The starting design is a 121-residue nanobody that sits against the strands and adjoining loops of a DUF1292 domain-containing protein from Bacillota, using all three CDRs and some framework. Every structure and binding change described here is a computational prediction, not an observation.

Target sequence: MDFKSVLPGVKIVKEDETGKEEELFISQNDKIIVETLNGRKIKGDFMQIEYARYTEEDDIVFVHKDENGENEGIPFDTIADICKL

Starting nanobody: EVQLVESGGGVVQPGGSLRLSCAASGFAVNTFSMYWYRQAAGIERELIASILRNGRTYYVDSVKGRFTISRDNSENTMYLQMNSLRAEDTGLYYCAAFDLENGSESTENYWGQGTLVTVSS

The predicted pose of the binder on its target:
Amino acid sequence: MDFKSVLPGVKIVKEDETGKEEELFISQNDKIIVETLNGRKIKGDFMQIEYARYTEEDDIVFVHKDENGENEGIPFDTIADICKL
Amino acid sequence: EVQLVESGGGVVQPGGSLRLSCAASGFAVNTFSMYWYRQAAGIERELIASILRNGRTYYVDSVKGRFTISRDNSENTMYLQMNSLRAEDTGLYYCAAFDLENGSESTENYWGQGTLVTVSS
């Protein structure tokens, strides 16, 4: 068996208002949009999640933004929703 | 065609209550993120409340505990219950909607035309 590439990814399990679960699988460099609780819309390439391993801080979703080509870390507790585009 | 039509604005005394409605067409209200914004004279439009597709809500500090955002999926309408109104709540109130699933095409909100709320004695 030959490996052609290996990319990091995450599975996000979302729940709608009726309790029905939806799985979203995002690989590195997938195009995503992040909506924040205060109405921001951040479109860009998914980079990684930085997990809060030794702190009380939240996990952070890192995005390479389409808008200006800069990277932004978005705390998971400020995220309202994520979709793969 | 997506359309949003606000209603329920009016003149009310301080301490009073109003309920705003935002009737939606062209989409089901539980499939978009929906918002209330307000604009006082001489100030930019500000977000005051959100109801997300999953039913989760958000409020800015200045209205928290006094305003309640909600929706009725069978009537395809979003509401803002405003209690304990103050003079600083006077302004033009807009509903807005965002289609997250269409974000590759547009990150712009759909907007209503607004409904005027005046809090005065």

Residues are numbered sequentially along each chain, not by an antibody scheme. In CDR1, Ser33 and Tyr35 hydrogen-bond to target Glu35. In CDR2, Leu52 rests on target Ala80, Arg53 pairs with target Asp81, and Tyr58 lies against target Leu37 and Asn38. CDR3 sets Phe98 and Leu100 on the surface around target Ile33 and forms hydrogen bonds to target Lys41 and Lys43. From the framework, Leu47 meets target Asn38 and Arg71 forms a salt bridge with target Glu17. Each round alters the best design so far, the incumbent, and is judged against it.

Round 1 combines S104M and T107Q in CDR3. Ser104 rests on target Leu85, while Thr107 only grazes target Ile33 and Lys41. The variant is inferior by the score. It yields no reliable pose, and neither substitution can be singled out as the cause.

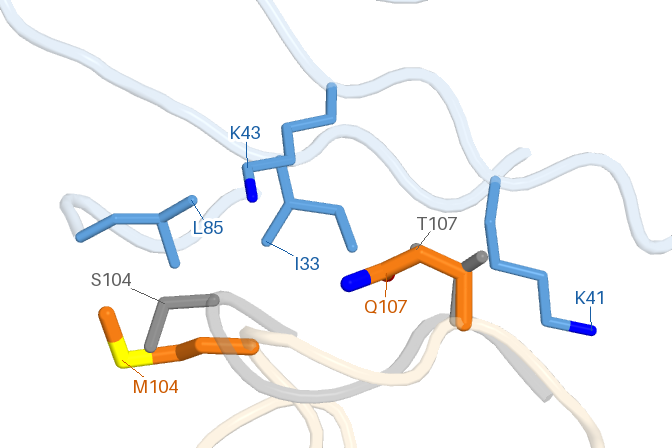
S104M and T107Q near target Ile33, Lys41, Lys43 and Leu85, with old side chains gray, new ones orange and target residues blue. Only one of the repeated predictions is pictured each time, with dashes for its possible hydrogen bonds; the text follows the consensus of the predictions, so the two can differ.

Round 2 makes R53V in CDR2, where the arginine forms a salt bridge with target Asp81 but also lies near the like charge of target Lys14. Predicted binding is reduced. The valine cannot be placed with confidence, though the result suggests that the salt bridge is worth more than relief from the repulsion.

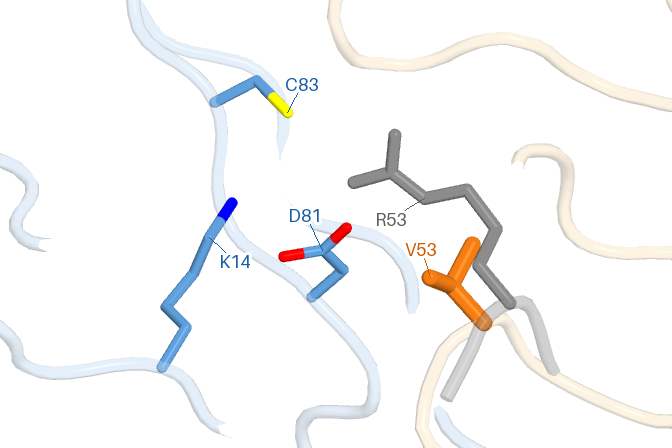
R53V beside target Lys14, Asp81 and Cys83.

Round 3 introduces G103A at a CDR3 glycine whose backbone hydrogen-bonds to target Lys43. Predicted binding is improved, and the variant becomes the incumbent. Alanine keeps that bond and adds packing on target Ile33. Elsewhere, binder Ser50 bonds to the backbone of target Leu37, and binder Phe98 reaches target Glu35. The methyl group probably covers a small nonpolar patch, and it may also steady the loop.

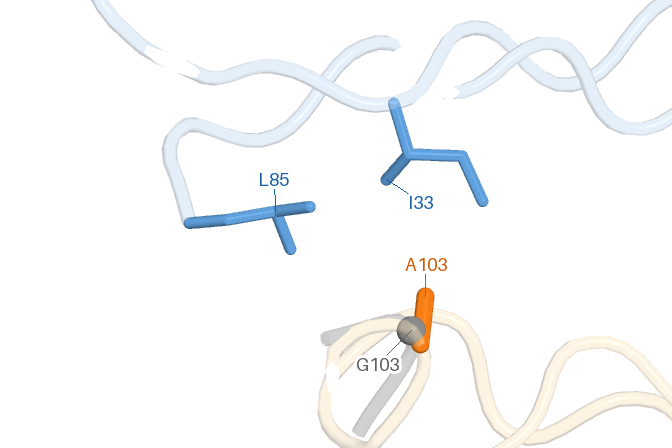
G103A with target Ile33 and Leu85.

Round 4 pairs L100R with N109Q, both in CDR3. Leu100 lies on target Ile33, Asp81 and Cys83, and Asn109 hydrogen-bonds to target Lys41. Predicted binding is greatly reduced, and no dependable pose emerges. A charge may be costly on that partly nonpolar surface, or the longer amide may miss the lysine; the round does not separate the two.

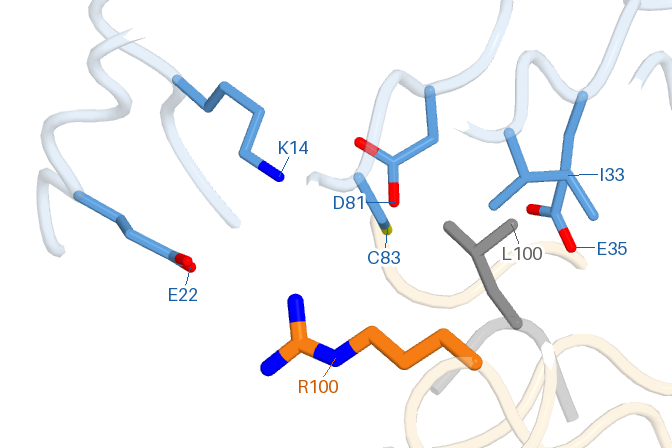
L100R among target Ile33, Glu35, Asp81 and Cys83.

Round 5 joins N30H to L100K. Asn30, in CDR1, has only marginal contact with target Glu17, whereas Leu100 covers the patch at target Ile33 and Cys83. The variant is far inferior by the score, and its placement is uncertain. Neither this round nor the previous one isolates binder position 100, but together they suggest that it tolerates a positive charge poorly, even beside target Asp81.

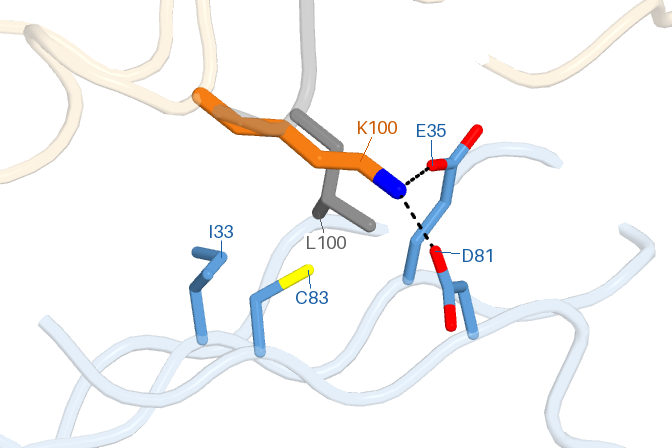
L100K with target Ile33, Glu35, Asp81 and Cys83.

Round 6 makes R56W at a CDR2 arginine that just brushes target Ile79. Predicted binding is reduced. The tryptophan finds no stable partner, the bond from binder Ser50 to target Leu37 disappears, and binder Tyr35 and Phe98 lose their packing on target Gly39 and Glu35, respectively. The large ring seems to disturb the fit while offering nothing in return.

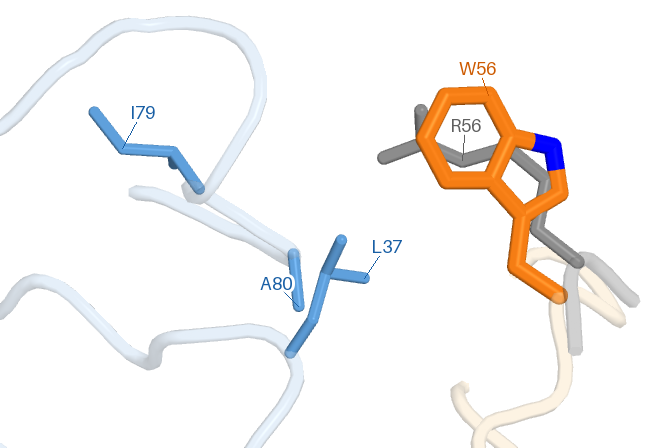
R56W near target Leu37, Ile79 and Ala80.

Round 7 tries N54R in CDR2. Asn54 leans on target Asp16 and shares a backbone-to-backbone hydrogen bond with target Glu17. By the score, the variant is inferior. Arginine keeps both contacts and adds salt bridges to target Glu22 and Asp81, but it presses against target Lys14, and binder Tyr35 and Phe98 again lose packing. Repulsion and the cost of ordering a long side chain may outweigh the new ion pairs.

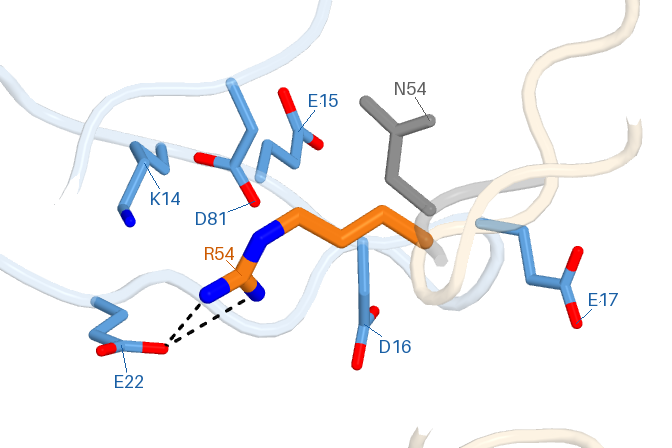
N54R among target Lys14, Asp16, Glu17, Glu22 and Asp81.

Round 8 introduces F98L in CDR3, where the ring lies across target Ile33, Glu35 and Lys41. Predicted binding is sharply reduced. There is no trustworthy pose to inspect, but since leucine is also nonpolar, the breadth or flatness of the ring probably matters.

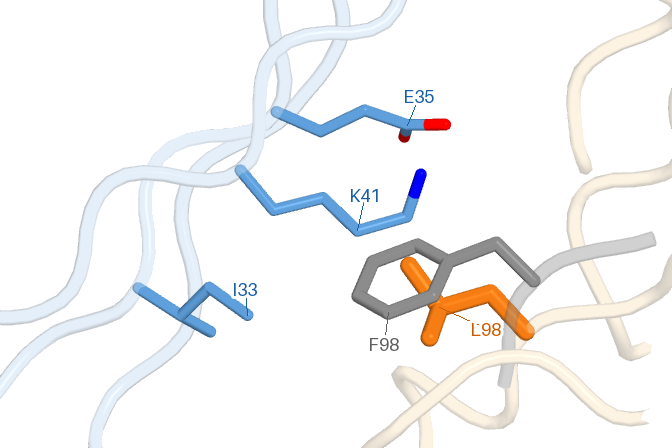
F98L with target Ile33, Glu35 and Lys41.

Round 9 combines G55H and F98K. Gly55, in CDR2, scarcely reaches target Glu17, while Phe98 spans target Ile33, Glu35 and Lys41. This pair is far inferior by the score and leaves the binding mode unresolved. Trading the ring for a positive charge near target Lys41 is a plausible cause, consistent with F98L, although the histidine may contribute.

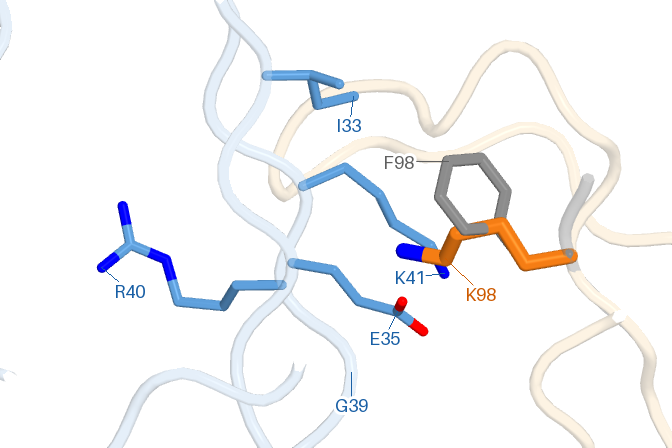
F98K, laid onto the earlier design's pose, near target Ile33, Glu35 and Lys41.

Round 10 makes L52F in CDR2, where leucine contacts target Leu37 and Ala80. The variant is superior by the score, so Phe52 joins Ala103 in the incumbent. The ring keeps both contacts and extends to target Glu35. Binder Ala103 now meets target Leu85, and the backbone of binder Thr107 bonds to target Lys41, while binder Tyr35 and Ser50 release target Gly39 and Leu37. The benefit may lie in this resettling as much as in the ring itself.

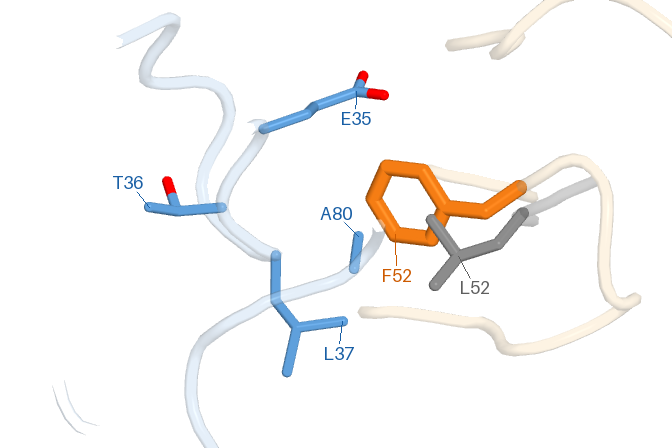
L52F beside target Glu35, Thr36, Leu37 and Ala80.

Round 11 applies F52I to that ring, which touches target Glu35, Leu37 and Ala80. Predicted binding is reduced. Isoleucine retains only the latter two, the shifts of the previous round reverse, and binder Ala103 loses its bond to target Lys43. A side chain branched close to the backbone may fit this site awkwardly.

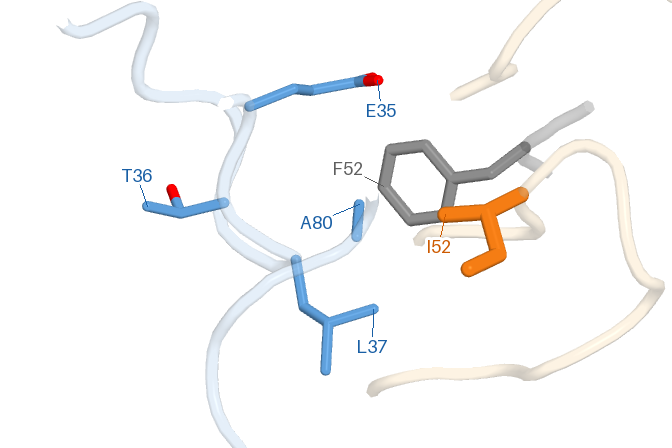
F52I with target Glu35, Thr36, Leu37 and Ala80.

Round 12 tries L100Y at the leucine covering target Ile33, Asp81 and Cys83. Predicted binding is essentially unchanged, and the incumbent stays. Tyrosine keeps these contacts and both packs against and hydrogen-bonds to target Glu35. Losses nearby, including binder Phe98 on that glutamate and the bond from binder Thr107 to target Lys41, may cancel the gain. The site appears to have room for a larger uncharged residue.

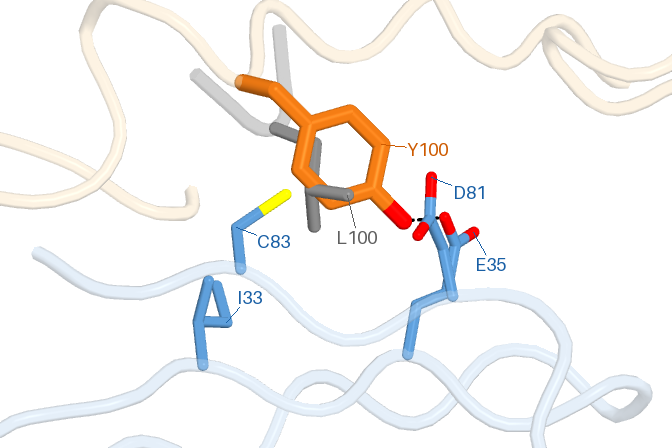
L100Y among target Ile33, Glu35, Asp81 and Cys83.

Round 13 introduces A103Y. The alanine touches target Ile33 and Leu85, and its backbone bonds to target Lys43. The result is inferior by the score. Tyrosine packs against all of them and bonds to the backbone of target Leu85, but the binder's backbone bonds to target Lys43 and Lys41 are gone. Its bulk probably displaces the loop from the strand.

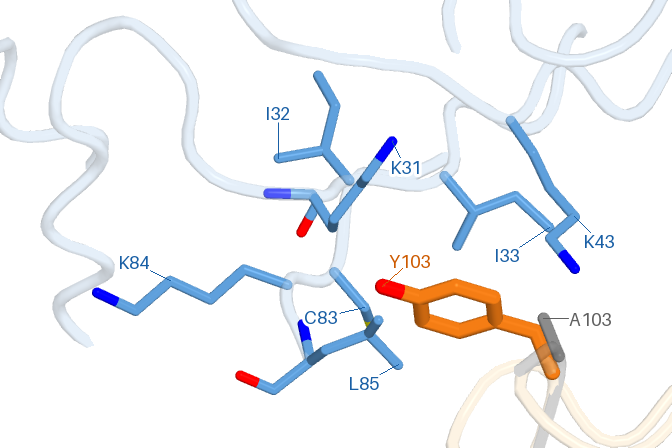
A103Y near target Ile33, Lys43, Cys83 and Leu85.

Round 14 reverses a CDR3 charge with E108K, at a glutamate that only skims target Lys41. Predicted binding is about the same, and the substitution is not kept. The lysine is equally peripheral and no other contact changes, suggesting that charge matters little here.

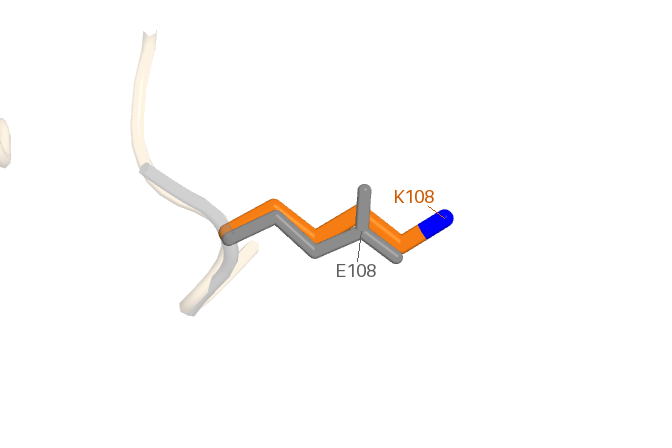
E108K, with no target residue close enough to be drawn.

Round 15 makes F52A, removing the ring that lies on target Glu35, Leu37 and Ala80. The variant is roughly level by the score, and the incumbent keeps Phe52. Alanine touches only target Ala80, and the surrounding contacts shift just as they do with isoleucine. The contacts do not explain why alanine matches phenylalanine while leucine and isoleucine fall short.

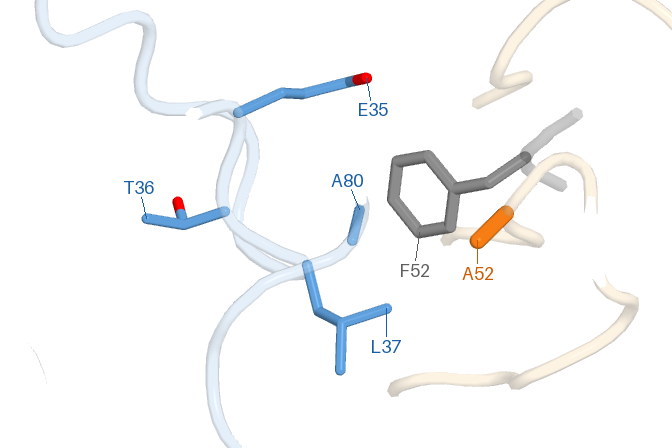
F52A beside target Glu35, Thr36, Leu37 and Ala80.

Round 16 tries N109F at the asparagine that hydrogen-bonds to target Lys41. Predicted binding is greatly reduced. Phenylalanine packs against the lysine but cannot make that bond, and binder Ala103 slips off target Leu85. Nonpolar contact seems a poor replacement for a polar partner here.

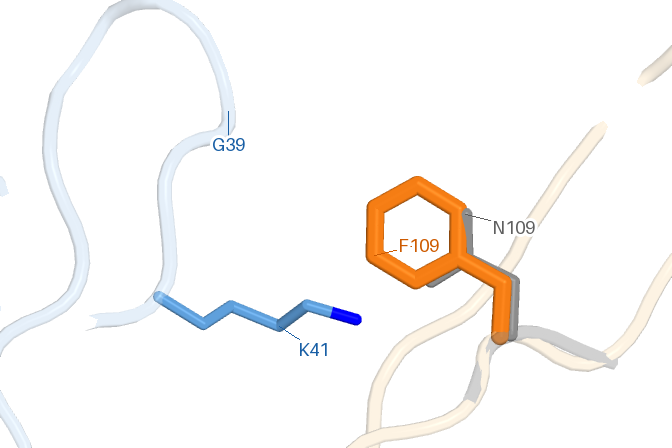
N109F with target Gly39 and Lys41.

Round 17 introduces S33R in CDR1, where serine hydrogen-bonds to target Glu35. By the score, the variant is far inferior, and it has no well-defined pose. Although arginine complements glutamate in charge, it is probably too long for the space that the serine occupies.

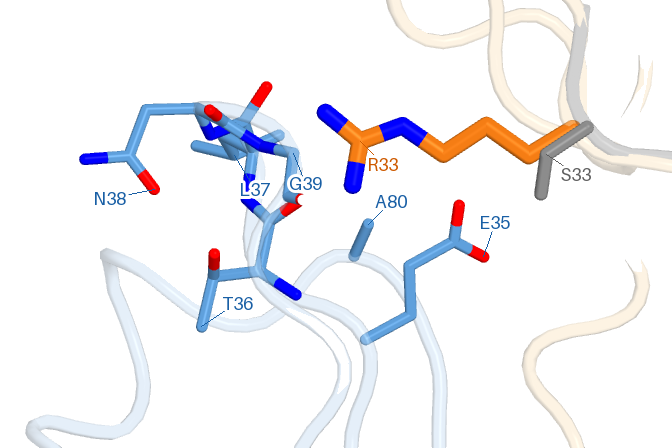
S33R, laid onto the earlier design's pose, near target Glu35, Leu37 and Ala80.

Round 18 pairs L100I with S104E. Leu100 lies on target Ile33, Asp81 and Cys83, and Ser104 on target Leu85. Predicted binding is improved, and both substitutions enter the incumbent. Each new residue keeps its predecessor's partners, while binder Ala103 loses contact with target Leu85, so the contacts offer no clear explanation. Isoleucine may fit more snugly, or glutamate may suit the lysines in this part of the target, but neither can be credited alone.

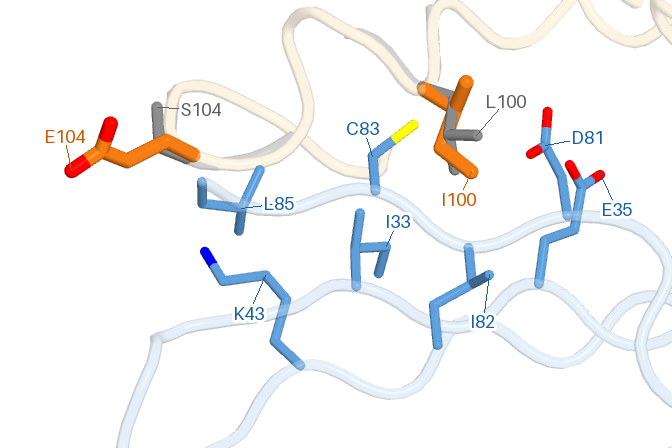
L100I and S104E with target Ile33, Lys43, Asp81, Cys83 and Leu85.

The best design of the series thus carries L52F, L100I, G103A and S104E. It is far superior to the starting design by the score, and its interface is predicted with confidence.

Final nanobody: EVQLVESGGGVVQPGGSLRLSCAASGFAVNTFSMYWYRQAAGIERELIASIFRNGRTYYVDSVKGRFTISRDNSENTMYLQMNSLRAEDTGLYYCAAFDIENAEESTENYWGQGTLVTVSS

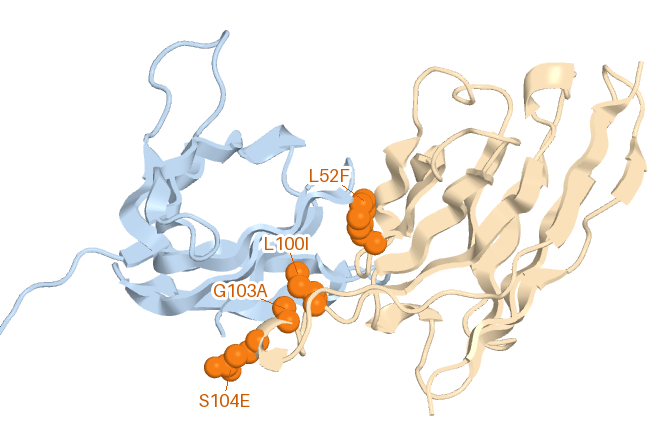
The whole final complex, with the target pale blue, the binder pale orange and the side chains that differ from the start as orange spheres.

The predictions favor a binder that covers the surface around target Ile33 with uncharged CDR3 side chains of suitable shape. Binder position 98 prefers phenylalanine, for which leucine is no substitute. Position 100 accepts leucine or tyrosine, and the best design has isoleucine there together with Glu104. Position 103 does better with alanine than with glycine or tyrosine, apparently because it adds packing while preserving the backbone bond to target Lys43. At binder position 52, phenylalanine ranks above leucine and isoleucine, although alanine does about as well, so size alone is no guide.

Around this core, the predictions favor specific polar partners: a small hydrogen-bonding residue at binder position 33 for target Glu35, binder Asn109 for target Lys41, and binder Arg53 for target Asp81. Binder position 108 takes either charge. They disfavor arginine at binder positions 33 and 54, tryptophan at 56, phenylalanine at 109 and, on the evidence of paired substitutions only, positive charge at 98 or 100. On this target, a side chain that gains contacts of its own can still reduce predicted binding when its neighbors lose theirs.